# Side-chain chemistry at an antibody interface with an AlpA family protein

A surface rich in charged and polar groups poses a problem of exchange: a binder must replace the water around those groups with suitable partners while also fitting the nonpolar patches between them. The site examined here, on an AlpA family phage regulatory protein from Betaproteobacteria, was such a surface, and the binder was an antibody Fv. All complexes were modelled, and all binding outcomes were predicted from them rather than measured.

Target sequence: MMDKLKLYLDMPELIIATTLAETTIQKMIRDNEFPAPRQIAGRRVGWLVDEVKEWARTRPKSELPPPPNTGAKKPGRGRPQSPRDDQKGA

Starting Fv: VH: EVQLVESGGGLIQPGGSLRLSCAASGFTFSSYVMSWVRQAPGKGLEWVSVIYWDGSTKYADSVKGRFTISRDNSKNTLYLQMSSLRAEDTAVYYCARDRLRRLDYWGQGTMVTVSS VL: DIQMTQSPFTLSASVGDRVTITCRASQSISNHLNWYQQKPGKAPKLLIYASDFLQSGVPSRFSGSESGTDFTLTISSLQPEDFATYYCQQYYSKSFTFGQGTKVEIK

In silico complex, binder last:
């Protein structure tokens, strides 16, 4: 649960919030494609919520075609596909 | 406030060497990717080199093997070691902070002139 | 390398004009394009990132758009302080490339 007082995400929260695997996030950080974490205390790191939100808003729109309908209207798809799901159809 | 101040430019003969420095302040230097960009007089911008926080680097083909980018996070300083300088290296050299592949803050530049 | 071709190289305009500058990439680069403004004797300044997002502090008369590999910077009503040279820059690759620049001149 996030509210306006939450300043940082940890890695488990980041995975949920972005729908990306940890290894994907780490690669994107190394490639300067995802916000770097901040050192909070000692070895503890976290991601500023506002930086993650800005990153999310600047994602390009997908050029993948929508999935084929199977006759059902509006399955409840409230989340974008994860990167791993993008390649399953092949 | 973010500040980047380049130094070390000057007049040098072809084949010579020069080291540029960029002093950074107002941000956590070690947390940012840093780039050098140059601009020959009256010409456009040319990216030169980048250094990541893990020390990995990339170079434009025009400078590969002659220029070395480095950083000293304890001094908040970015460097460009230039060797085997040529007339076409004559330019203003800017250091720039790289945030998510955006060059969001630039220094004022230092002039390097390579002339006989 | 990804080549960025700007047009026009030089543009003459009056205060109040709508100005459009185009940048074409030699391959698909997604939305990975920045626009910079440079005034004579000054360092470049980031205006737009991710093809159409304004950097903080940039006036709303600046906007960006994309169609395929064509990217456009628009100034809706040119102001005296907007006479400058504009550069696009791709960041799809870790090896950045800039367009040649477009100089916007008074008149």
């Amino acid at each position: 649960m996030m509210d306006k007082l939450k300043l940082y995400l940890d890695m488990p929260e980041l995975i949920i919030a972005t729908t990306l695997a940890e290894t994907t996030i780490q690669k994107m950080i190394r490639d300067n494609e995802f916000p770097a974490p901040r050192q909070i205390a000692g070895r503890r790191v976290g991601w500023l919520v506002d930086e993650v939100k800005e990153w999310a808003r600047t994602r390009p729109k997908s050029e993948l075609p929508p999935p084929p309908n199977t006759g059902a209207k509006k399955p409840g798809r409230g989340r974008p596909q994860s990167p791993r799901d993008d390649q399953k159809g092949a | 406030e973010v500040q980047l101040v380049e130094s070390g430019g000057g007049l040098i003969q072809p084949g010579g060497s020069l080291r540029l420095s960029c002093a950074a302040s107002g941000f956590t230097f070690s947390s940012y990717v840093m780039s050098w960009v140059r601009q020959a007089p009256g010409k456009g911008l040319e990216w030169v080199s980048v250094i990541y926080w893990d020390g990995s680097t990339k170079y434009a083909d025009s400078v590969k093997g002659r220029f070395t980018i480095s950083r000293d996070n304890s001094k908040n300083t970015l460097y460009l070691q230039m060797s085997s300088l040529r007339a076409e290296d004559t330019a203003v050299y800017y250091c720039a902070r790289d945030r998510l592949r955006r060059l969001d803050y630039w220094g004022q530049g230092t002039m390097v002139t390579v002339s006989s | 390398d990804i080549q960025m071709t700007q047009s026009p190289f030089t543009l003459s305009a009056s205060v109040g004009d709508r100005v459009t500058i185009t940048c074409r990439a030699s391959q698909s680069i997604s939305n990975h394009l920045n626009w910079y403004q440079q005034k004579p004797g000054k360092a470049p300044k980031l205006l737009i990132y991710a093809s159409d997002f304004l950097q903080s502090g940039v006036p709303s008369r600046f906007s960006g758009s994309e169609s395929g590999t064509d990217f456009t910077l628009t100034i809706s009503s040119l102001q005296p302080e907007d006479f400058a040279t504009y550069y696009c820059q791709q960041y799809y690759s870790k090896s950045f490339t800039f367009g040649q620049g477009t100089k916007v001149e008074i008149k």

Antibody residues carry the prefix H: or L: for the heavy or light chain, and target residues carry none. Numbering is sequential along each chain and follows no antibody scheme. Each design was made from, and compared with, the best design so far, called the reference, which was initially the starting Fv.

## Heavy-chain CDR-H1 and CDR-H3

The mutation H:S31->L replaced a CDR-H1 serine that had no persistent contact with the target. Edited in this way, the antibody was predicted to bind about as strongly as before, and the serine was kept. Leucine also found no lasting partner, probably because the position lay too far from the target.

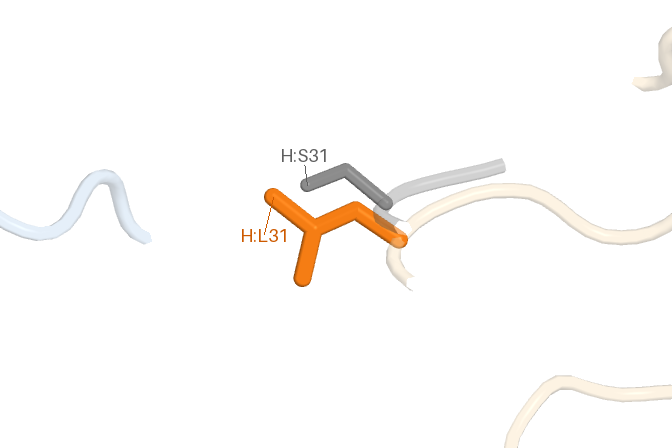
H:S31->L, with the old side chain in gray and the new in orange; target residues, blue in the close-ups, were too distant to be drawn here. Here and below, any dashes link polar atoms that lie close in one sampled model; some don't hold up in repeat predictions, and the text doesn't count them.

The next design combined H:D98->W, H:R99->K and H:R102->W in CDR-H3, where the aspartate had hydrogen-bonded to N32 and both arginines had formed salt bridges with E54. Once these mutations were in the sequence, predicted affinity was far lower. No reliable complex emerged. Exchanging charged partners for bulky indoles may have disrupted the fit, but no single mutation could be blamed.

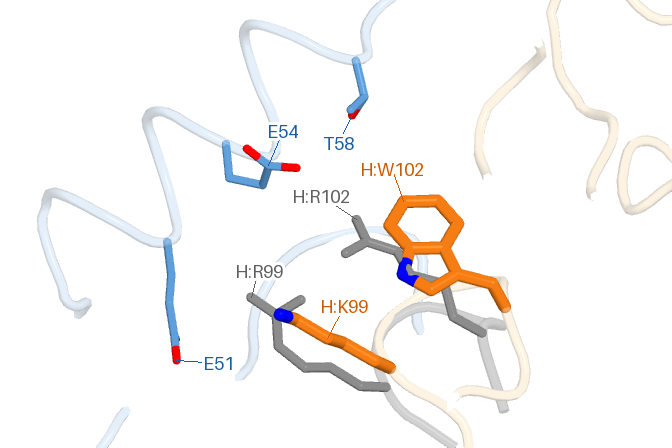
H:R99->K and H:R102->W with target residues E51, E54 and T58.

H:L100->Y altered a leucine that rested against F34 and P35 while its backbone hydrogen-bonded to N32. In this variant, modelled recognition of the target was far poorer. The antibody could not be placed with confidence, although a plausible inference was that the rigid aromatic ring needed more room than the leucine had occupied.

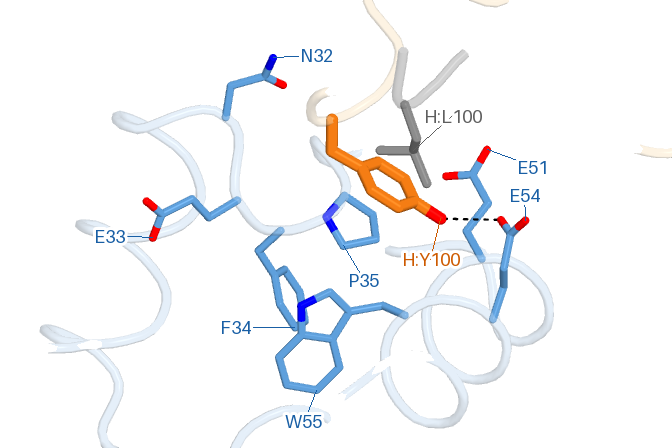
H:L100->Y beside target residues N32 to P35, E51, E54 and W55.

## The light-chain patch and the centre of CDR-H3

L:N31->H, L:Y49->R and L:F53->M were introduced together. The asparagine had hydrogen-bonded to the T58 backbone and touched P60, the tyrosine had hydrogen-bonded to E54 and touched T58, and the phenylalanine had covered R57 and T58. With this combination, predicted binding suffered greatly. The model gave no dependable arrangement, so the loss of hydrogen bonds could not be distinguished from changes in shape or charge.

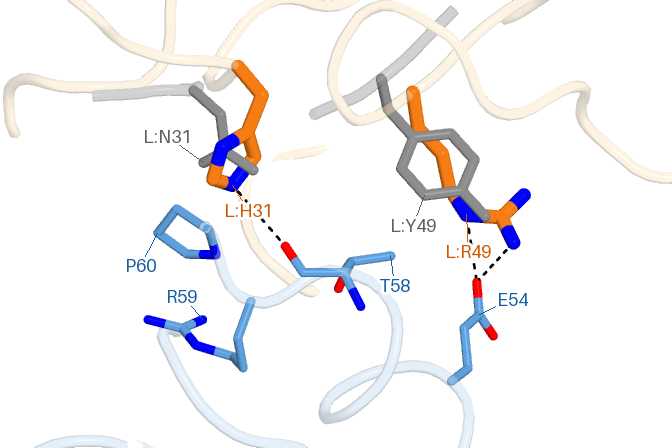
L:N31->H and L:Y49->R with target residues E54, T58, R59 and P60.

L:N31->T changed only the asparagine that engaged the T58 backbone and P60. This variant was expected to show weaker binding than the reference. The antibody shifted, and threonine merely grazed P60. Its shorter, branched side chain was probably unable to reach the backbone as the amide had.

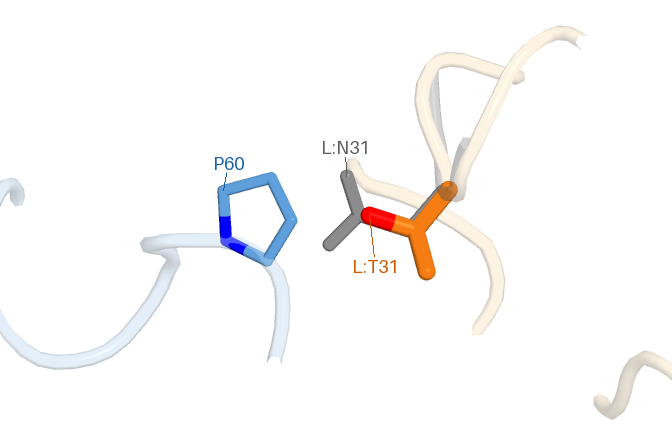
L:N31->T near target residue P60, with the old binder superimposed on the new pose.

H:L100->F put a phenyl ring in place of the leucine lying against F34 and P35. So edited, the antibody was predicted to bind much less strongly. No trustworthy pose was obtained. Since phenylalanine lacks the hydroxyl of tyrosine, the ring itself seemed the likelier obstacle in both designs.

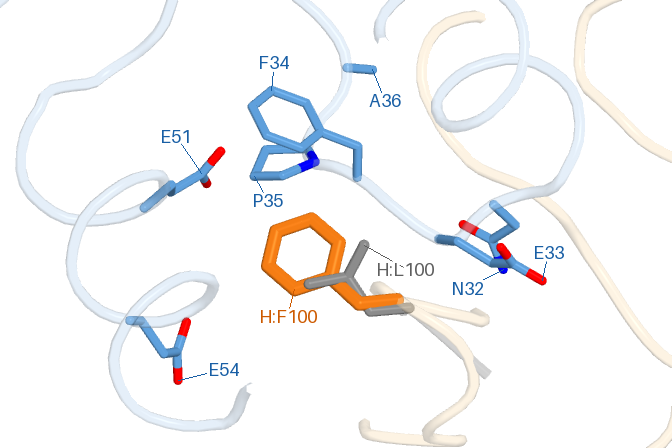
H:L100->F among target residues N32 to A36, E51 and E54.

L:F53->K replaced the ring over R57 and T58 with a flexible, positively charged side chain. Once lysine was present, computed affinity was essentially unchanged, and the reference stood. Lysine still lay against R57 but no longer against T58, and H:R101 lost its packing against N32. An aromatic ring therefore appeared dispensable here, perhaps because the methylenes of lysine supplied enough nonpolar surface.

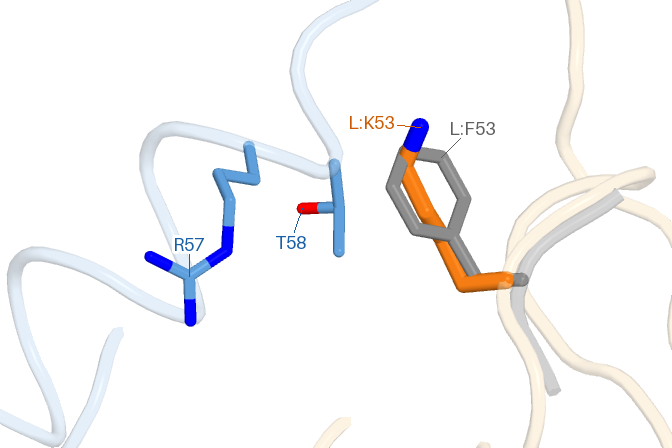
L:F53->K with target residues R57 and T58.

H:L100->V, L:N31->Q and L:F53->Y jointly altered the residues facing F34 and P35, T58 and P60, and R57 and T58, respectively. In this variant, predicted recognition was far poorer. Its contacts could not be assigned reliably. Lengthening the amide at L:31 might have misplaced its hydrogen bond, but the design isolated none of these individually conservative mutations.

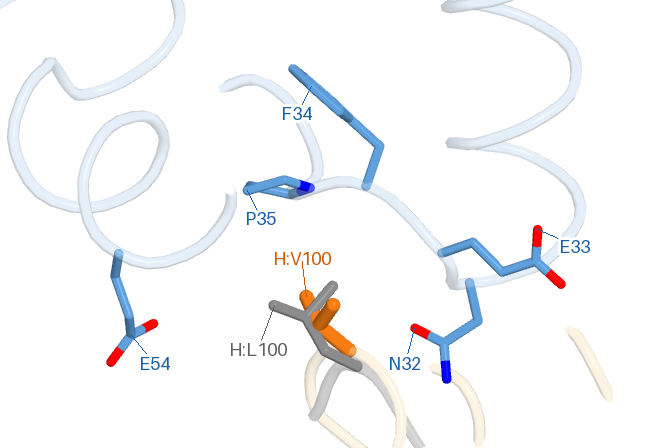
H:L100->V beside target residues N32 to P35 and E54.

H:R101->Y removed an arginine that hydrogen-bonded to the D31 backbone, lay along N32 and E33, and formed a salt bridge with E33. Modelled binding suffered with this mutation. Tyrosine preserved the bond to D31 and the contact with N32 but did not engage E33, and L:K94 ceased to pack against D31. The missing charge pair was the most likely cause.

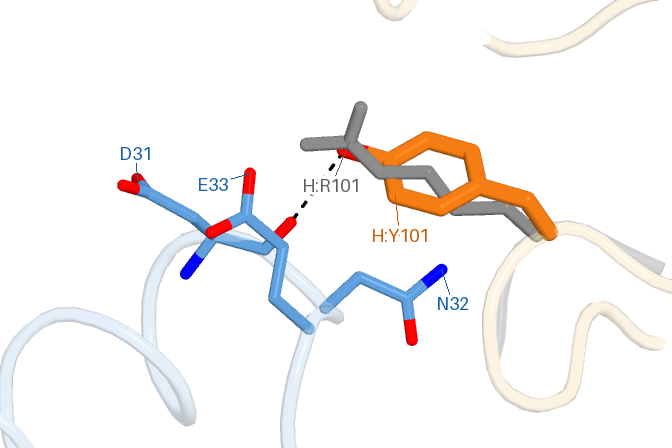
H:R101->Y with target residues D31, N32 and E33.

Another design united H:L100->F, L:N31->L and L:F53->E, replacing the leucine on F34 and P35, the asparagine bonded to T58, and the ring on R57 and T58. It was expected to show far weaker binding than the reference. No well-defined complex resulted. H:L100->F alone had already produced a large predicted loss, so little could be inferred about the light-chain mutations.

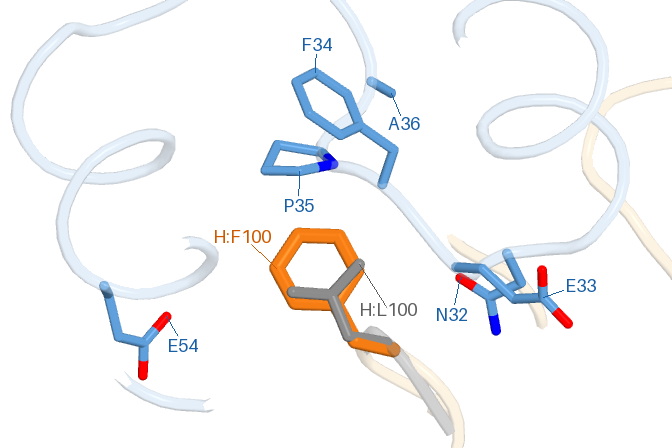
H:L100->F near target residues N32 to A36 and E54, with the variant superimposed on the earlier design's pose.

## Heavy-chain contacts with the target helices

H:W53->R changed a CDR-H2 tryptophan that leaned on I29 and N32. With this mutation, the antibody was predicted to bind more strongly, and the design became the reference. Arginine gave up that packing and hydrogen-bonded to the I29 backbone. Carbonyls near the end of a helix often lack partners within it, which may explain why a long, flexible donor suited this position.

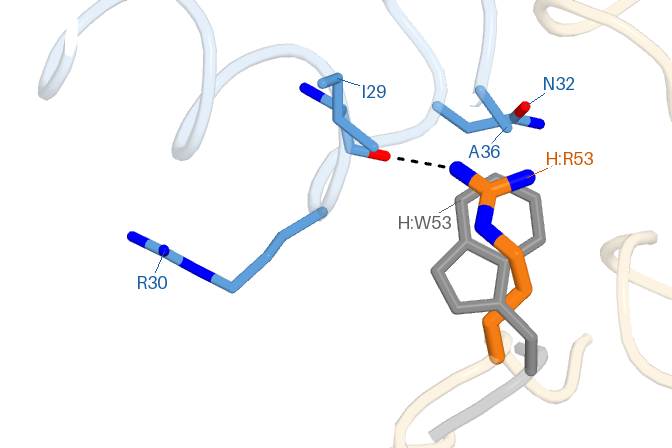
H:W53->R with target residues I29, R30, N32 and A36.

On that background, H:R99->Y replaced one of the arginines paired with E54. Once tyrosine was in the sequence, predicted affinity was higher, and this mutation was also carried forward. Tyrosine both hydrogen-bonded to E51 and packed against it. Because H:R102 still paired with E54, the exchange probably recruited another glutamate at little cost.

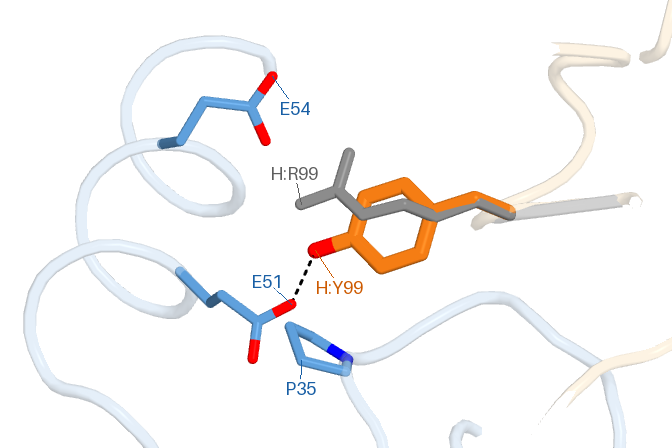
H:R99->Y with target residues P35, E51 and E54.

H:V33->A, H:R53->T and H:D98->N were then combined. The valine had touched N32, the arginine had bonded to the I29 backbone, and the aspartate had bonded to N32. In this variant, computed recognition was far poorer. Alanine scarcely reached N32, threonine had no stable partner, and H:Y52 lost contact with D31, although H:N98 kept a hydrogen bond to N32 and H:R101 gained packing there. Shortened side chains and the neutralized aspartate could each have contributed.

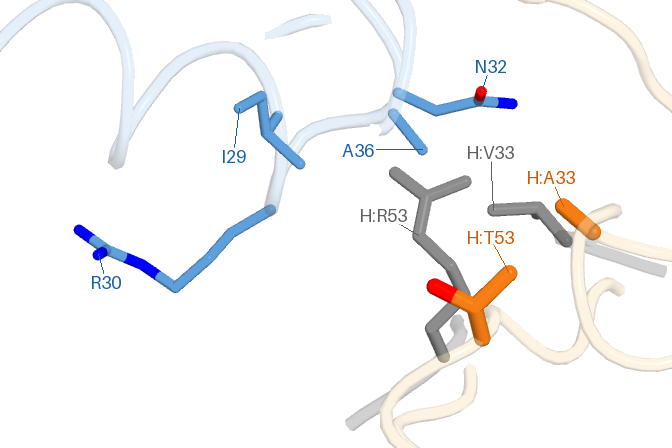
H:R53->T and H:V33->A with target residues I29, R30, N32 and A36.

## Packing around F34 and T58

H:L100->V was next combined with L:Y49->F and L:F53->L. In the reference, the leucine contacted E33, F34 and P35, the framework tyrosine hydrogen-bonded to E54 and touched both E54 and T58, and the phenylalanine covered R57 and T58. For this combination, predicted binding improved, and all three mutations entered the reference.

Valine retained the packing and the backbone bond to N32. L:F49 lost the hydrogen bond but stayed against E54 and T58, while L:L53 still met R57 and T58. H:R101 also gained a backbone-to-backbone hydrogen bond with N32. The smaller side chains may have allowed closer seating, though none could be credited alone. The earlier design containing H:L100->V had different accompanying mutations and a different background, so its result had evidently not ruled out valine.

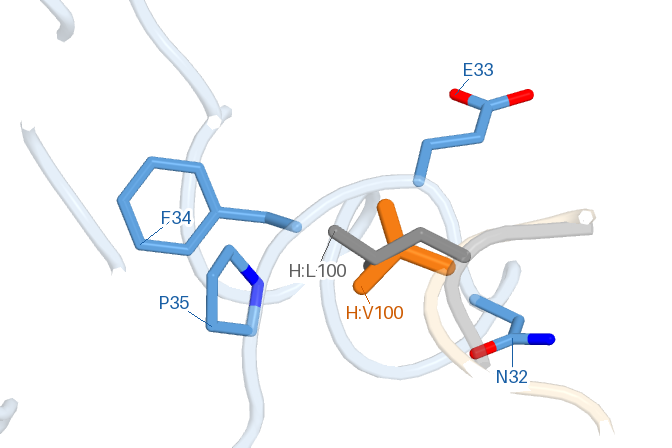
H:L100->V with target residues N32, E33, F34 and P35.

## Polar contacts from both chains

L:K94->Y replaced a CDR-L3 lysine that touched D31 and formed a salt bridge with it. The variant was expected to bind on a par with the reference, which was retained. Tyrosine made no consistent contact and the antibody moved. H:Y52 and H:R101 lost their interactions with D31, while H:R101 gained packing against N32. These contacts did not explain why the prediction held steady.

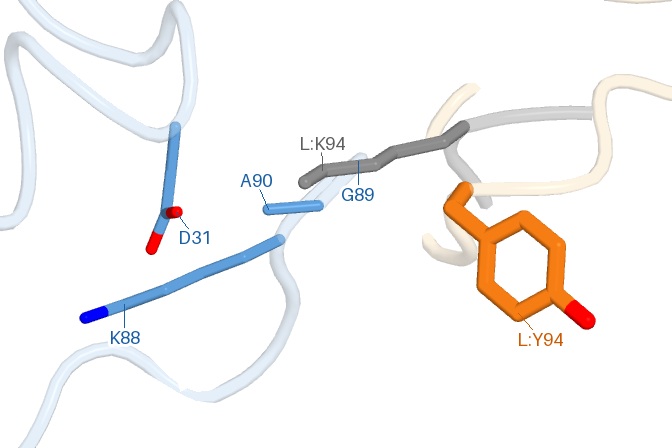
L:K94->Y with target residues D31, K88, G89 and A90.

H:D98->I substituted a hydrocarbon side chain for the aspartate hydrogen-bonded to N32. Thus mutated, the antibody was predicted to bind far less strongly. In a displaced pose, isoleucine touched the target's terminal A90. H:R53 gained a hydrogen bond to N32, but H:R101 and L:K94 lost their hold on D31. The aspartate had probably helped to align CDR-H3 with the target loop.

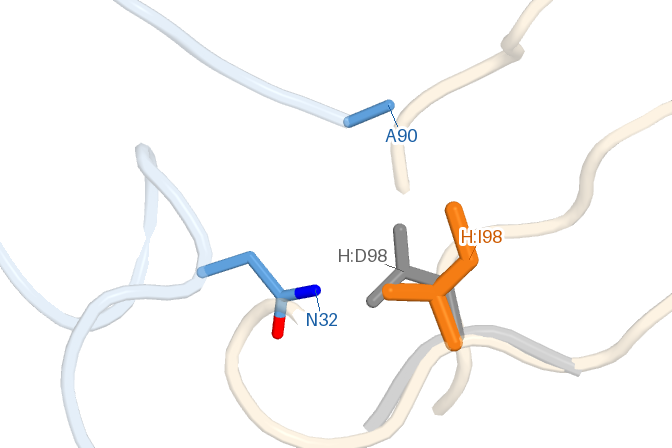
H:D98->I with target residues N32 and A90, the old binder superimposed on the new pose.

H:Y99->S kept a hydroxyl but removed the ring of the tyrosine that had bonded to and lain against E51. Once serine was in place, modelled affinity was lower. The pose changed, serine only brushed N32, and the backbone bond between H:R101 and N32 disappeared. The ring apparently provided both packing surface and the reach to bring a hydroxyl to E51.

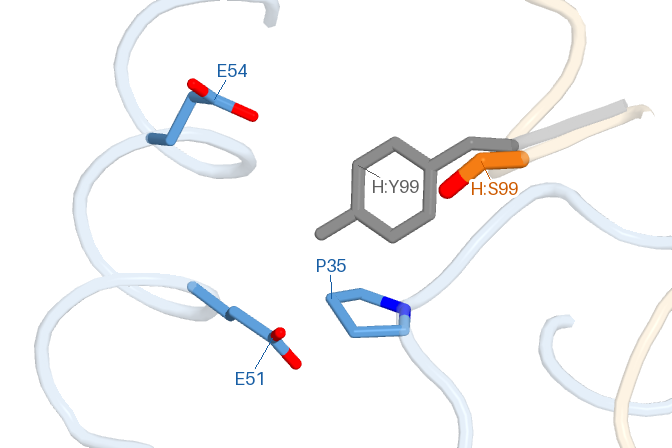
H:Y99->S with target residues P35, E51 and E54.

L:N31->L, now made alone, replaced the amide engaging the T58 backbone and P60 with a nonpolar group of similar size. Here predicted binding suffered severely. Leucine settled against R57 as the antibody shifted, L:L53 lost contact with T58, and H:R101 lost its backbone bond to N32. Together with the threonine result, this suggested that the position needed both hydrogen-bonding ability and suitable reach.

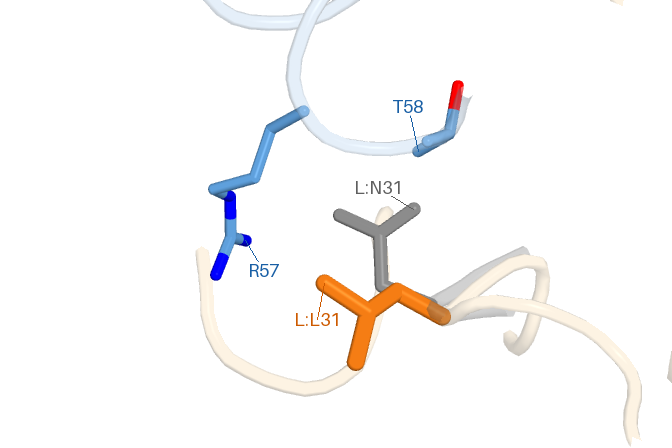
L:N31->L with target residues R57 and T58, the old binder superimposed on the new pose.

## The interface as a whole

The best design overall carried H:W53->R, H:R99->Y, H:L100->V, L:Y49->F and L:F53->L. Its interface was modelled with confidence, and its predicted binding was far stronger than that of the starting Fv.

Final Fv: VH: EVQLVESGGGLIQPGGSLRLSCAASGFTFSSYVMSWVRQAPGKGLEWVSVIYRDGSTKYADSVKGRFTISRDNSKNTLYLQMSSLRAEDTAVYYCARDYVRRLDYWGQGTMVTVSS VL: DIQMTQSPFTLSASVGDRVTITCRASQSISNHLNWYQQKPGKAPKLLIFASDLLQSGVPSRFSGSESGTDFTLTISSLQPEDFATYYCQQYYSKSFTFGQGTKVEIK

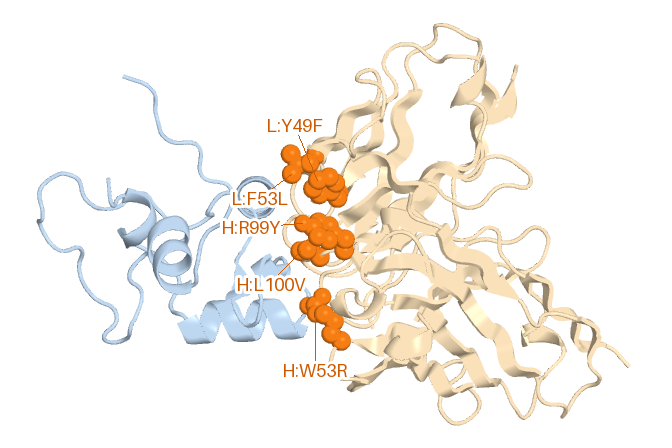
The whole final complex, with the target in pale blue, the binder in pale orange and the side chains that differ from the start as orange spheres.

The predictions favored a binder that held the D31 to P35 segment with CDR-H3 and the T58 region with the light chain. The preferred polar residues were aspartate at H:98 for N32, arginine at H:101 for E33, and asparagine at L:31 for the T58 backbone. Long hydrogen-bond donors were favored at H:53, where arginine reached the I29 backbone, and at H:99, where tyrosine reached E51. H:V33, H:Y52, H:R102 and L:A50 completed the interface but were never varied alone.

For packing, the predictions favored a compact aliphatic residue at H:100, with valine performing best in the company of phenylalanine at L:49 and leucine at L:53. Single substitutions were tolerated at H:31, L:53 and L:94. The changes to avoid, on these predictions, were aromatic rings at H:100, hydrocarbon side chains at H:98 or L:31, loss of the positive charge at H:101, and polar residues too short to reach their partners at H:99 or L:31.